# Binder replacements against tRNA pseudouridine synthase B

The target was tRNA pseudouridine synthase B from Bacteria candidate phyla, possibly a single domain of it.

Target sequence: MHDRGAACRGDAGRARGGPRCARRRPRGASRRGIEEVSQKVGASGVLVVDKGPGATSFDVVARVRRQLRVRRVGHAGTLDPGATGVLPVLIGEATKLTPYLVDQDKEYVAMVRFGLTTDTHDISGRVLAETTVSRLERHLLVEACRPFIGRIKQVPPMYSALHHEGRRLYELAREGIVVHREPREVIVRSIVVEEVSPPRATLRVVCGKGTYVRVLAADLGAALGYGAAVERLVRCRVGPFDLADAMPWADVTDGDAELMWSRLKPPESALVGWRRITLDDRAAHAFMHGQAVELPAPASGEDGAHVRVHGAAGALIGVGAVIAGGRQVKPLRILHADRPGTRVLPA

Starting binder: EKEVNFLLQKKLPESMIIVYPEDDEEDEELDEKATKVGKLIEKLFSSPKPEEVMKELEELGVEFEEPDENDEEVVDIMGDPENALKIRFKHKD

Folding the sequences together gives this model.
Amino acid sequence: MHDRGAACRGDAGRARGGPRCARRRPRGASRRGIEEVSQKVGASGVLVVDKGPGATSFDVVARVRRQLRVRRVGHAGTLDPGATGVLPVLIGEATKLTPYLVDQDKEYVAMVRFGLTTDTHDISGRVLAETTVSRLERHLLVEACRPFIGRIKQVPPMYSALHHEGRRLYELAREGIVVHREPREVIVRSIVVEEVSPPRATLRVVCGKGTYVRVLAADLGAALGYGAAVERLVRCRVGPFDLADAMPWADVTDGDAELMWSRLKPPESALVGWRRITLDDRAAHAFMHGQAVELPAPASGEDGAHVRVHGAAGALIGVGAVIAGGRQVKPLRILHADRPGTRVLPA
Amino acid sequence: EKEVNFLLQKKLPESMIIVYPEDDEEDEELDEKATKVGKLIEKLFSSPKPEEVMKELEELGVEFEEPDENDEEVVDIMGDPENALKIRFKHKD
């Protein structure tokens, strides 16, 4: 009847794509309304965004929320305003998977300016020193990078008499307290020198969580004797997601919500490579109420190993830990299905 | 021999979850607040006066919540609370 799938939403807040119905309808209009599909409430998943320069990670989350009209939105892996690249945005129940994405490796391409030291370790900061770069050659830079690959330990900080465990940093900020946090061991998997064009070089860095590429670059410049600051930073990958998965920032800001829904990945896309356990309806029900459940066959792997847990229909219902010698799985995160009557995007 | 001083670096939370008001869909005012909030969060731990930044955030109706500890769907919560930020905008702005 109606469709005028034509329900072009040409609102001022939408950018491109012109009249949607014209674009989409070679075949006549009708069926279910496109707007019902475009306005799904309660859907959960991961939208991978290529964050543009100048936007904060918060700006990306806020914009995704506005365009899709979702109530719970988060991101996994803050990216500085001046940097660009992959920012996974988690929607709905998928926000419960945030810790598991934050823990995954990242890959960056950094253009590093040598001979400059700044207070922020990037070129936008206040200049603290400038030094002539006498030699910046590929083989020298490769050798200088080697000590920064692997597990990097830091000198233990002075222990503060004020304990900050159990108190969140925003609580301390409310009181005007600045906390000296204990540094953590970080893992740099690789540093590849891709290009050297003095006084600059381009480095590709693969690293674990908590690694600050700007600090790594500054330390490298200090080791070379003339300092360094990051001029441009692109995050090419967060865990399973790379730039090919990512929706360009212009498409997010210019706001064709239907395109954004079409790019939404299922929640389990955040857990690629995890062992899968599928439960029958009875066990899935118990799992979703927080109960450890028996497995029909023992799972391999050590007790405590994380697994992704699916119901009989194939949807991800949570994250669990293997226990009891592989005979049971205990819930760690539970993802509830969308409400009845709410549709997920069509297959 | 390698030292990294995280306290003197620009510090941002590693992840963020935002819970928007349940009943308020029209939100151009909320979008303006969200833009201001994002900028203030970026300044929060790099400002020499973080208590003033916190006051501005609170005046915009931002409440900070513990991530995941009160999640009614999970018995065991894992994560690094120092690196996650969960905020809620109040219903009545």
């Amino acid at each position: 009847m109606h469709d005028r799938g034509a329900a072009c939403r040409g609102d001022a807040g939408r950018a491109r794509g012109g009249p949607r119905c014209a674009r989409r309808r070679p075949r006549g209009a009708s069926r279910r309304g496109i707007e019902e599909v475009s306005q799904k409430v309660g859907a959960s998943g991961v939208l991978v965004v290529d964050k543009g320069p100048g936007a904060t990670s918060f700006d990306v989350v806020a914009r995704v929320r506005r365009q899709l009209r979702v109530r719970r939105v988060g991101h996994a892996g803050t990216l500085d305003p001046g940097a660009t690249g992959v920012l996974p945005v988690l929607i709905g129940e998928a926000t419960k998977l945030t810790p598991y994405l934050v823990d995954q490796d990242k890959e960056y391409v950094a253009m590093v300016r040598f001979g400059l030291t700044t207070d922020t370790h990037d070129i936008s900061g206040r200049v603290l020193a400038e030094t002539t770069v006498s030699r910046l050659e590929r083989h020298l830079l490769v050798e200088a990078c080697r000590p920064f690959i692997g597990r990097i330990k830091q000198v233990p900080p002075m222990y503060s008499a004020l304990h900050h465990e159990g108190r969140r940093l925003y609580e301390l900020a409310r009181e005007g307290i600045v906390v000296h946090r204990e540094p953590r061991e970080v893992i740099v998997r690789s540093i590849v020198v891709e290009e050297v064009s003095p006084p600059r070089a381009t480095l590709r860095v693969v690293c674990g969580k908590g690694t600050y590429v700007r600090v790594l670059a500054a330390d490298l410049g200090a080791a070379l004797g003339y300092g360094a600051a990051v001029e441009r930073l692109v995050r090419c990958r967060v865990g399973p997601f790379d730039l090919a998965d990512a929706m360009p920032w212009a498409d997010v800001t210019d706001g064709d919500a239907e395109l954004m829904w079409s790019r939404l990945k299922p929640p389990e896309s955040a857990l690629v490579g995890w062992r899968r356990i599928t439960l029958d309806d009875r066990a899935a029900h118990a799992f979703m109420h927080g109960q450890a459940v028996e497995l029909p066959a023992p799972a391999s792997g050590e007790d405590g190993a994380h697994v992704r847990v699916h119901g009989a229909a194939g949807a991800l219902i949570g994250v669990g830990a293997v226990i009891a010698g592989g005979r049971q799985v205990k819930p760690l995160r539970i993802l509830h299905a969308d409400r009845p009557g709410t549709r997920v995007l069509p297959a | 021999e390698k030292e990294v001083n995280f306290l003197l670096q620009k510090k941002l939370p590693e992840s963020m979850i935002i819970v928007y008001p349940e009943d308020d869909e029209e939100d151009e005012e909320l979008d303006e607040k969200a833009t201001k909030v994002g900028k203030l969060i970026e300044k929060l731990f790099s400002s020499p006066k973080p208590e003033e930044v916190m006051k501005e955030l609170e005046e915009l109706g931002v409440e900070f919540e513990e991530p995941d500890e009160n999640d009614e769907e999970v018995v065991d919560i894992m994560g690094d609370p120092e690196n996650a930020l969960k905020i809620r905008f109040k219903h009545k702005d």

All structures were computed, and each effect on binding was judged from the modelled interface rather than measured.

## 1. p.Asp23Glu

The first variant lengthened Asp23, in a binder loop, to glutamate. The starting design could not be placed reliably on the target, so the aspartate had no assignable partners. Predicted binding was essentially unchanged. The placement remained uncertain, and the starting design stayed as the parent, the best design so far and the basis for the next variant.

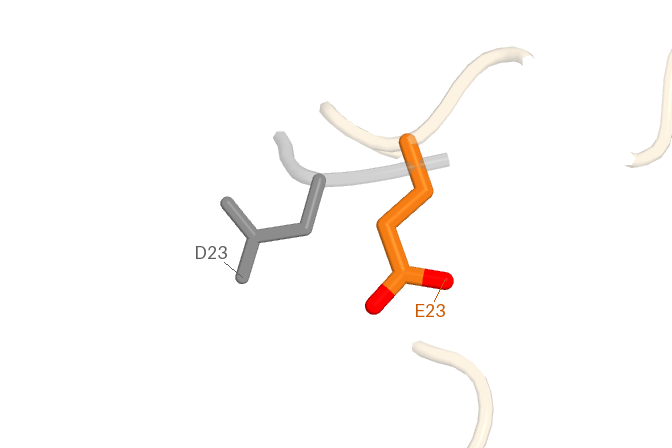
Binder p.Asp23Glu, with the old binder overlaid on the new pose, the old side chain gray and the new one orange; target residues, blue elsewhere, are too distant to appear. These views use one predicted model apiece and draw its polar contacts as dashes; a bond that most other predictions lack is treated as absent in the text.

## 2. p.Asp80Pro

Proline replaced the binder's loop residue Asp80, whose contacts were likewise undefined. This made little difference to predicted binding. Proline removes a charge and restricts the backbone, but the binder still found no dependable position, and the replacement was dropped.

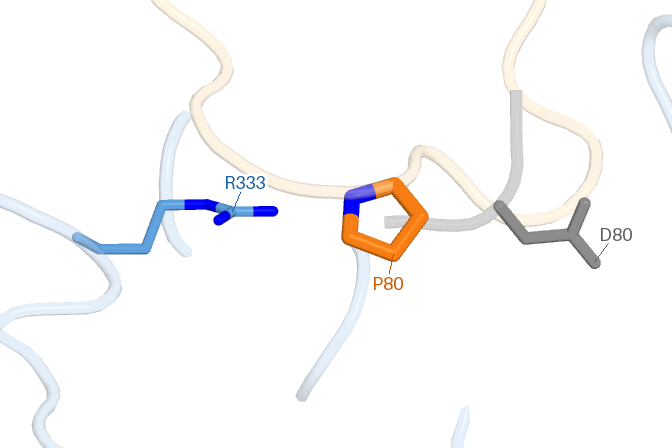
Binder p.Asp80Pro near target Arg333, with the old binder overlaid on the new pose.

## 3. p.Glu66Asp

Glu66, another binder loop residue without established partners, was shortened to aspartate. Predicted binding improved, and this variant became the parent. Asp66 lay against target Arg168 and formed a salt bridge with it. Aspartate carries the same charge on a shorter, less flexible arm, which may have made that pairing easier to hold, although the earlier model was too uncertain for a direct comparison.

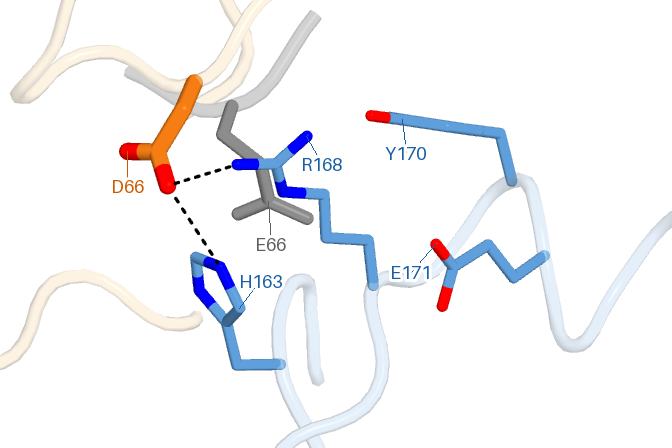
Binder p.Glu66Asp with target His163, Arg168, Tyr170 and Glu171.

## 4. p.Ile18Thr

Threonine replaced Ile18 in the binder's second strand. The isoleucine had rested against target Phe58 and Val61, while its backbone hydrogen-bonded to that of target Val73. Predicted binding was much weaker, and Ile18 was retained. The variant no longer docked in a reliable way. Both residues are beta-branched and suit strands, so the likely problem was putting a smaller, polar side chain against a hydrophobic patch.

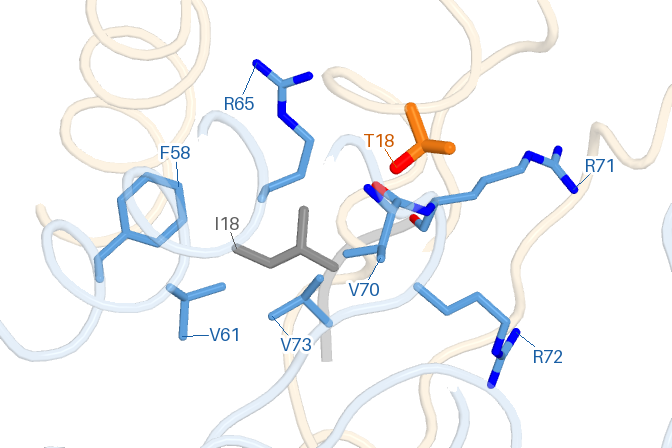
Binder p.Ile18Thr, overlaid on the parent's pose, with target Phe58, Val61, Arg65 and Val70 through Val73.

## 5. p.Glu25Val

The binder's Glu25, a loop residue with no consistent target partner, became valine. Predicted binding stayed about the same, so the parent was kept. Valine found no lasting partner either. As the binder shifted, its Lys10 met target Tyr212 and its Met16 met target His75, while its Phe45 left target Leu169. Position 25 itself appeared to contribute little.

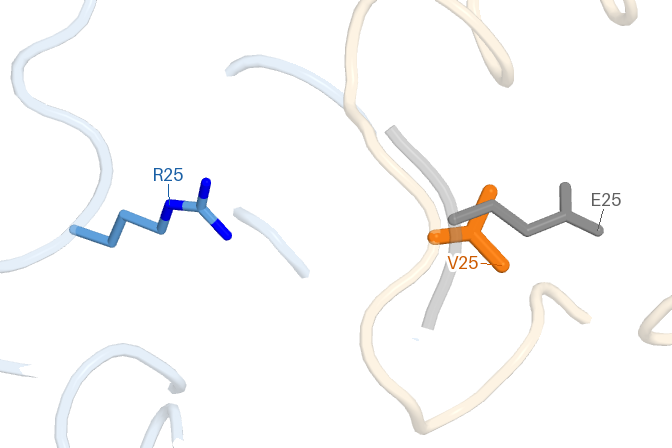
Binder p.Glu25Val with target Arg25.

## 6. p.Phe64Ile

Phe64, in the binder's third strand, had leaned against target Tyr170 and was replaced by isoleucine. There was no appreciable change in predicted binding, and Phe64 stayed. Isoleucine reached the same tyrosine, suggesting that this contact did not require an aromatic ring. The pose shifted, bringing binder Val4 to target Val179 and separating binder Pro50 and Met54 from target Gly176 and Ala173, respectively.

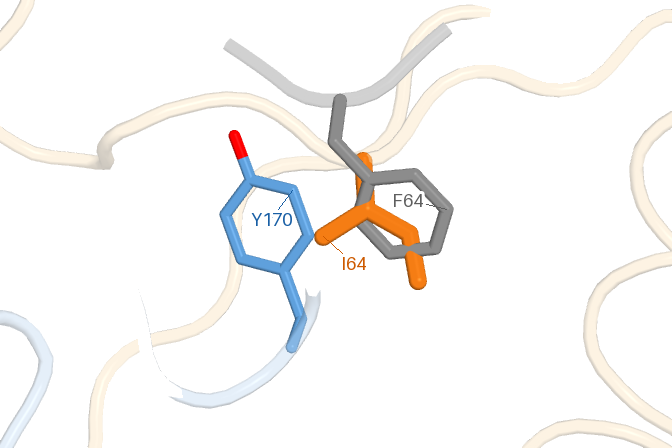
Binder p.Phe64Ile beside target Tyr170.

## 7. p.Lys11Asp

This replacement reversed the charge of Lys11, a binder loop residue that had touched target Pro157. Predicted binding became much stronger, and the new parent carried both Asp11 and Asp66.

Asp11 formed a salt bridge with target Arg184, so placing an acid near this positive side chain was the likely source of the gain. The binder also shifted: its Phe6, Lys10 and Ile18 gained packing against target Phe58, Leu162 and Val73, respectively. Meanwhile, its Leu12 and Pro13 lost contact with target Thr78, and its Ile18 left target Val61. The benefit may therefore have included a better overall fit.

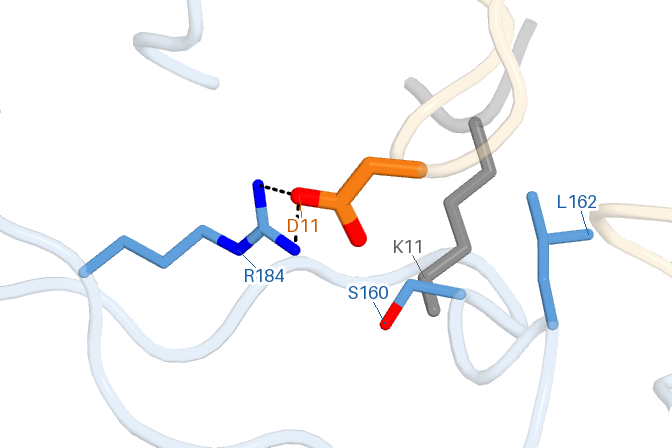
Binder p.Lys11Asp with target Ser160, Leu162 and Arg184, the old binder overlaid on the new pose.

## 8. p.Tyr20Phe

Phenylalanine replaced the binder's loop residue Tyr20, removing its hydroxyl. The tyrosine had lain against target Arg65 and Arg71, with a backbone-to-backbone hydrogen bond to the latter. Predicted binding was sharply reduced, and the variant was set aside.

Phe20 still touched target Arg65 and hydrogen-bonded to target Arg71 through its backbone, but no longer packed against Arg71. In the shifted pose, binder Phe6, Ile18 and Glu26 lost their packing with target Phe58, Val73 and Arg69, respectively. New contacts, including a salt bridge from binder Glu22 to target Arg71, apparently did not compensate. The altered packing may have caused the decline.

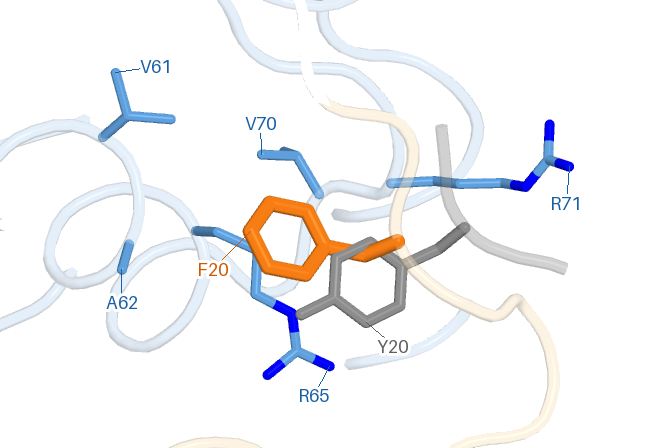
Binder p.Tyr20Phe among target Val61, Ala62, Arg65, Val70 and Arg71.

## 9. p.Glu14Gln

Glu14, whose backbone had hydrogen-bonded a binder loop to target Thr78, became neutral glutamine. Predicted binding held about level, and the parent stood. Gln14 kept those bonds, added a backbone bond to target Gly77 and touched target Val102, while binder Asp24 lost its salt bridge to target Arg65. A position that works through its backbone probably depends little on side-chain charge.

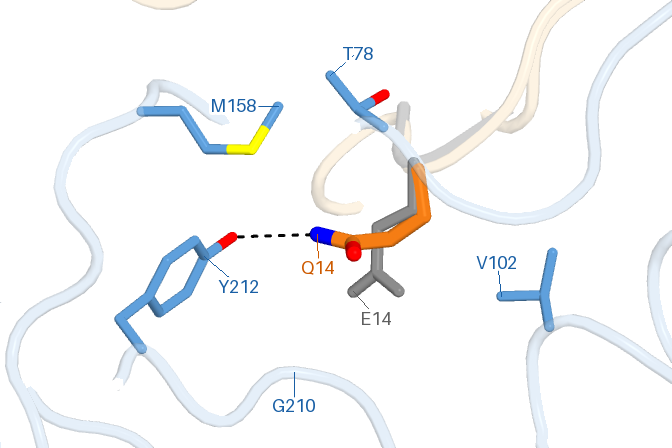
Binder p.Glu14Gln with target Thr78, Val102, Met158, Gly210 and Tyr212.

## 10. p.Asp24Glu

The binder's loop residue Asp24, which had formed salt bridges with target Arg65 and Arg69, was lengthened to glutamate. The variant matched the parent closely in predicted binding and was not adopted. The pose shifted, leaving Glu24 only grazing target Arg69. The original bridges thus seemed dispensable, perhaps because binder Asp31 could pair with the same arginines.

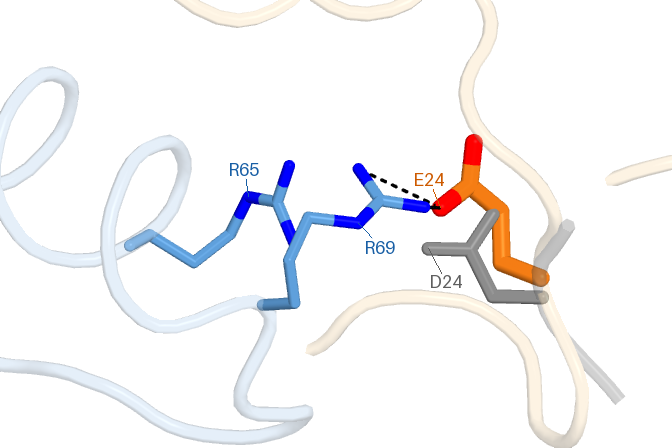
Binder p.Asp24Glu with target Arg65 and Arg69.

## 11. p.Met78Phe

Phenylalanine replaced Met78 in the binder's third helix, where the backbone had hydrogen-bonded to target Arg333. Predicted binding was effectively unchanged, and Met78 remained. Phe78 made the same bond, as might be expected of a contact that does not use the binder's side chain. Elsewhere, binder Val19 and Glu22 gained interactions with target Arg71, and binder Lys10 left target Leu162, with no evident net benefit.

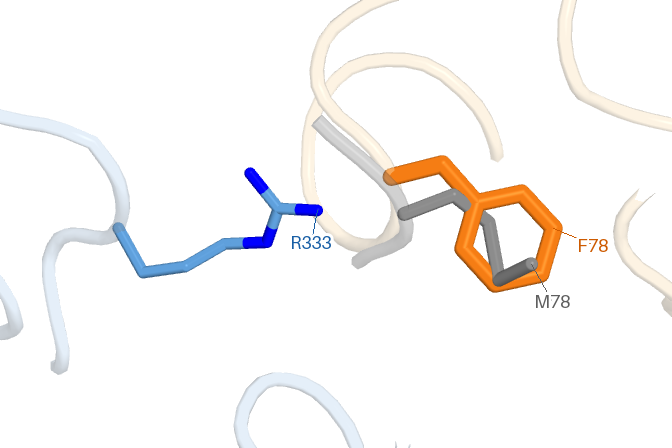
Binder p.Met78Phe beside target Arg333.

## 12. p.Tyr20Met

Flexible methionine replaced binder Tyr20, which had packed against target Arg65 and Arg71 and bonded to the latter's backbone. Predicted binding was about the same, so the parent kept its tyrosine.

Met20 preserved the backbone bond and the packing against both arginines, although binder Asp24 and Glu73 lost salt bridges to target Arg65 and Arg72, respectively. Methionine has neither a ring nor a hydroxyl, so the missing hydroxyl alone could not explain the phenylalanine result. Tyrosine and methionine both packed against target Arg71 where phenylalanine did not, making that fit a more plausible explanation.

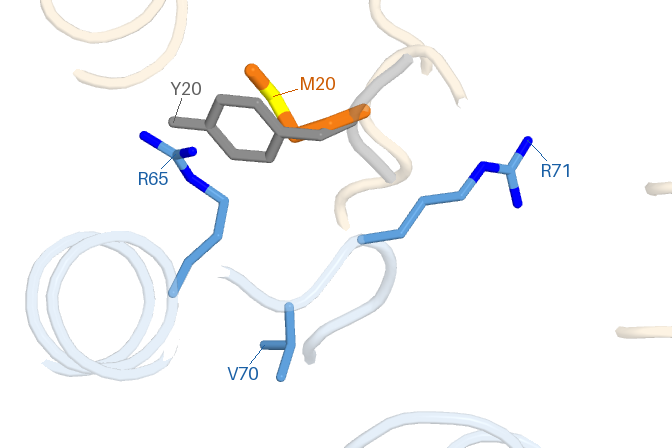
Binder p.Tyr20Met with target Arg65, Val70 and Arg71.

## 13. p.Asp31Glu

Asp31, in the binder's first helix, became glutamate. It had formed salt bridges with target Arg65 and Arg69 and rested against target Arg66. Predicted binding scarcely moved, and the replacement was not carried forward. Glu31 kept all of these contacts, probably because long, flexible arginines can accommodate either length of acid.

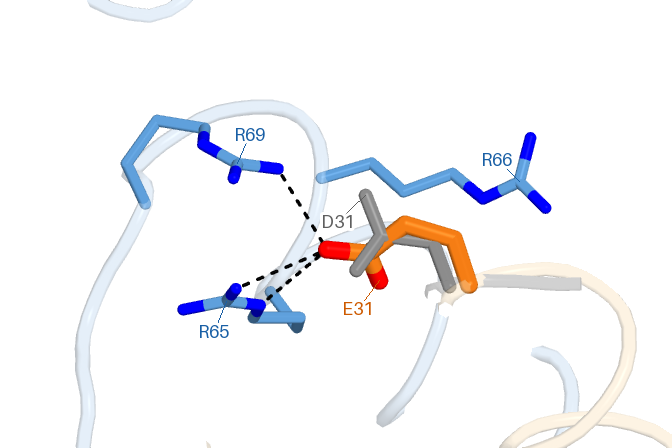
Binder p.Asp31Glu with target Arg65, Arg66 and Arg69.

## 14. p.Phe64Tyr

This variant added a hydroxyl to binder Phe64, the neighbour of target Tyr170. Predicted binding was neither clearly stronger nor weaker, leaving the parent in place. Tyr64 lay against target Arg168 instead. Among other adjustments, binder Met54 reached target Leu169, and binder Phe45 lost its backbone bond to target Tyr159. Together with the isoleucine result, this suggested that position 64 accepted various bulky side chains.

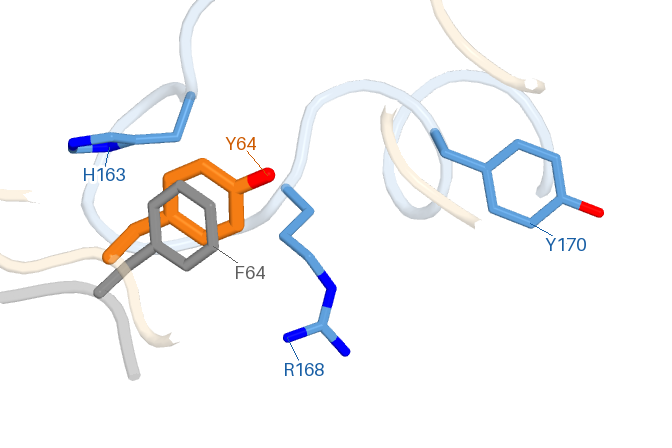
Binder p.Phe64Tyr with target His163, Arg168 and Tyr170.

## 15. p.Lys10Pro

Proline replaced Lys10, a binder loop residue that had rested on target Leu162. No meaningful change in predicted binding followed, and Lys10 was kept. Pro10 only brushed target Ala161 and Leu162. The lysine's contact therefore seemed minor, and the loop apparently tolerated a more constrained backbone.

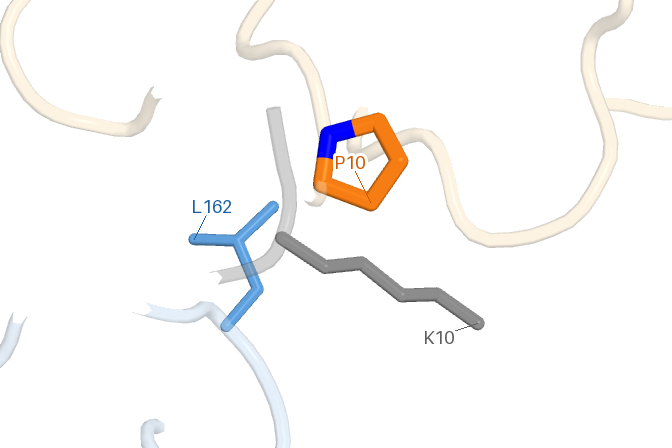
Binder p.Lys10Pro beside target Leu162.

## 16. p.Asp11Arg

Binder Asp11, the salt-bridge partner of target Arg184, was replaced by arginine. Predicted binding was far weaker, and the parent retained Asp11. The binder adopted a different pose, in which Arg11 lacked that bridge and sat near the similarly charged target Arg214. Lost attraction and added repulsion were the likely causes, consistent with lysine also having fared much worse than aspartate here.

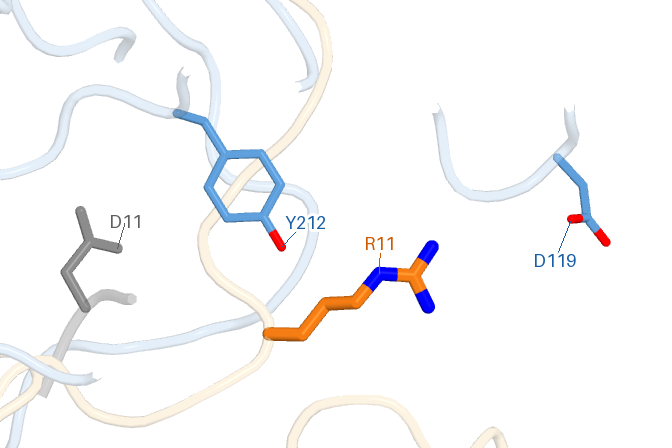
Binder p.Asp11Arg with target Asp119 and Tyr212, the old binder overlaid on the new pose.

## 17. p.Glu22Asp

The binder's loop residue Glu22, which had lain against target Arg71, was shortened to aspartate. Predicted binding remained much as before, and the parent was kept. Asp22 preserved the contact and added a salt bridge to that arginine. However, binder Glu73 and Asp76 lost their bridges to target Arg72, possibly offsetting the local gain.

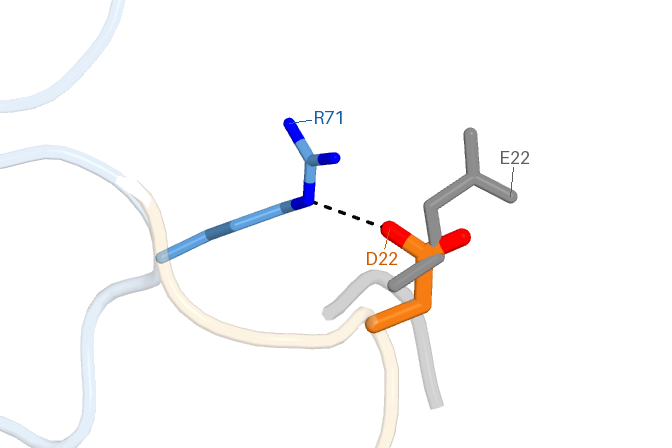
Binder p.Glu22Asp beside target Arg71.

## The resulting design

The best design was variant 7, which combined p.Lys11Asp with p.Glu66Asp. Its predicted binding was much stronger than the starting design's, and its interface was modelled with confidence.

Final binder: EKEVNFLLQKDLPESMIIVYPEDDEEDEELDEKATKVGKLIEKLFSSPKPEEVMKELEELGVEFEDPDENDEEVVDIMGDPENALKIRFKHKD

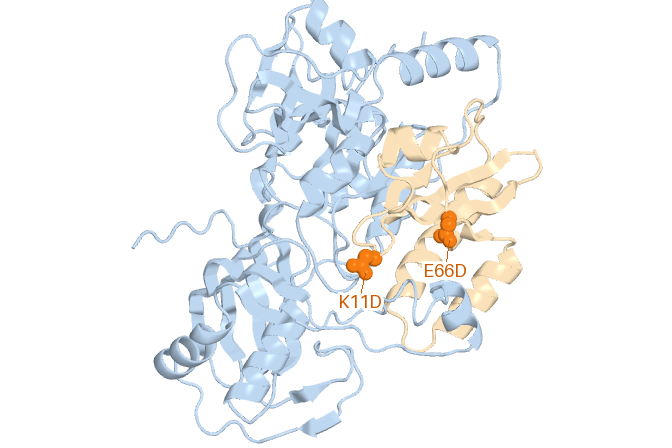
The final complex, with the target pale blue, the binder pale orange and the replaced binder side chains, Asp11 and Asp66, as orange spheres.

## What the predictions favored

The predictions favored a binder strand and its flanking loops hydrogen-bonded to the target's backbone. Binder Glu14, Met16, Ile18 and Tyr20 paired with target Thr78, His75, Val73 and Arg71, respectively. Alongside these bonds, binder Phe6, Met16 and Ile18 gathered around target Phe58. Position 18 appeared to need a substantial hydrophobic side chain, and position 20 one that could lie against both target Arg65 and Arg71, as tyrosine and methionine did.

Well-placed acids were also favored, above all binder Asp11 opposite target Arg184, followed by binder Asp66, preferred over glutamate, opposite target Arg168. Either acid served at binder positions 22, 24 and 31, and position 64 accepted each bulky residue tried. Binder Phe45, Pro50 and Met54 covered the target helix spanning Leu169 to Arg174, though their preferences went untested.

The choices to avoid, on these predictions, were a positive charge at binder position 11, a small polar residue such as threonine at 18, and phenylalanine at 20. Extra contacts elsewhere often came with losses and left predicted binding unchanged, so each new contact had to be weighed against the whole interface.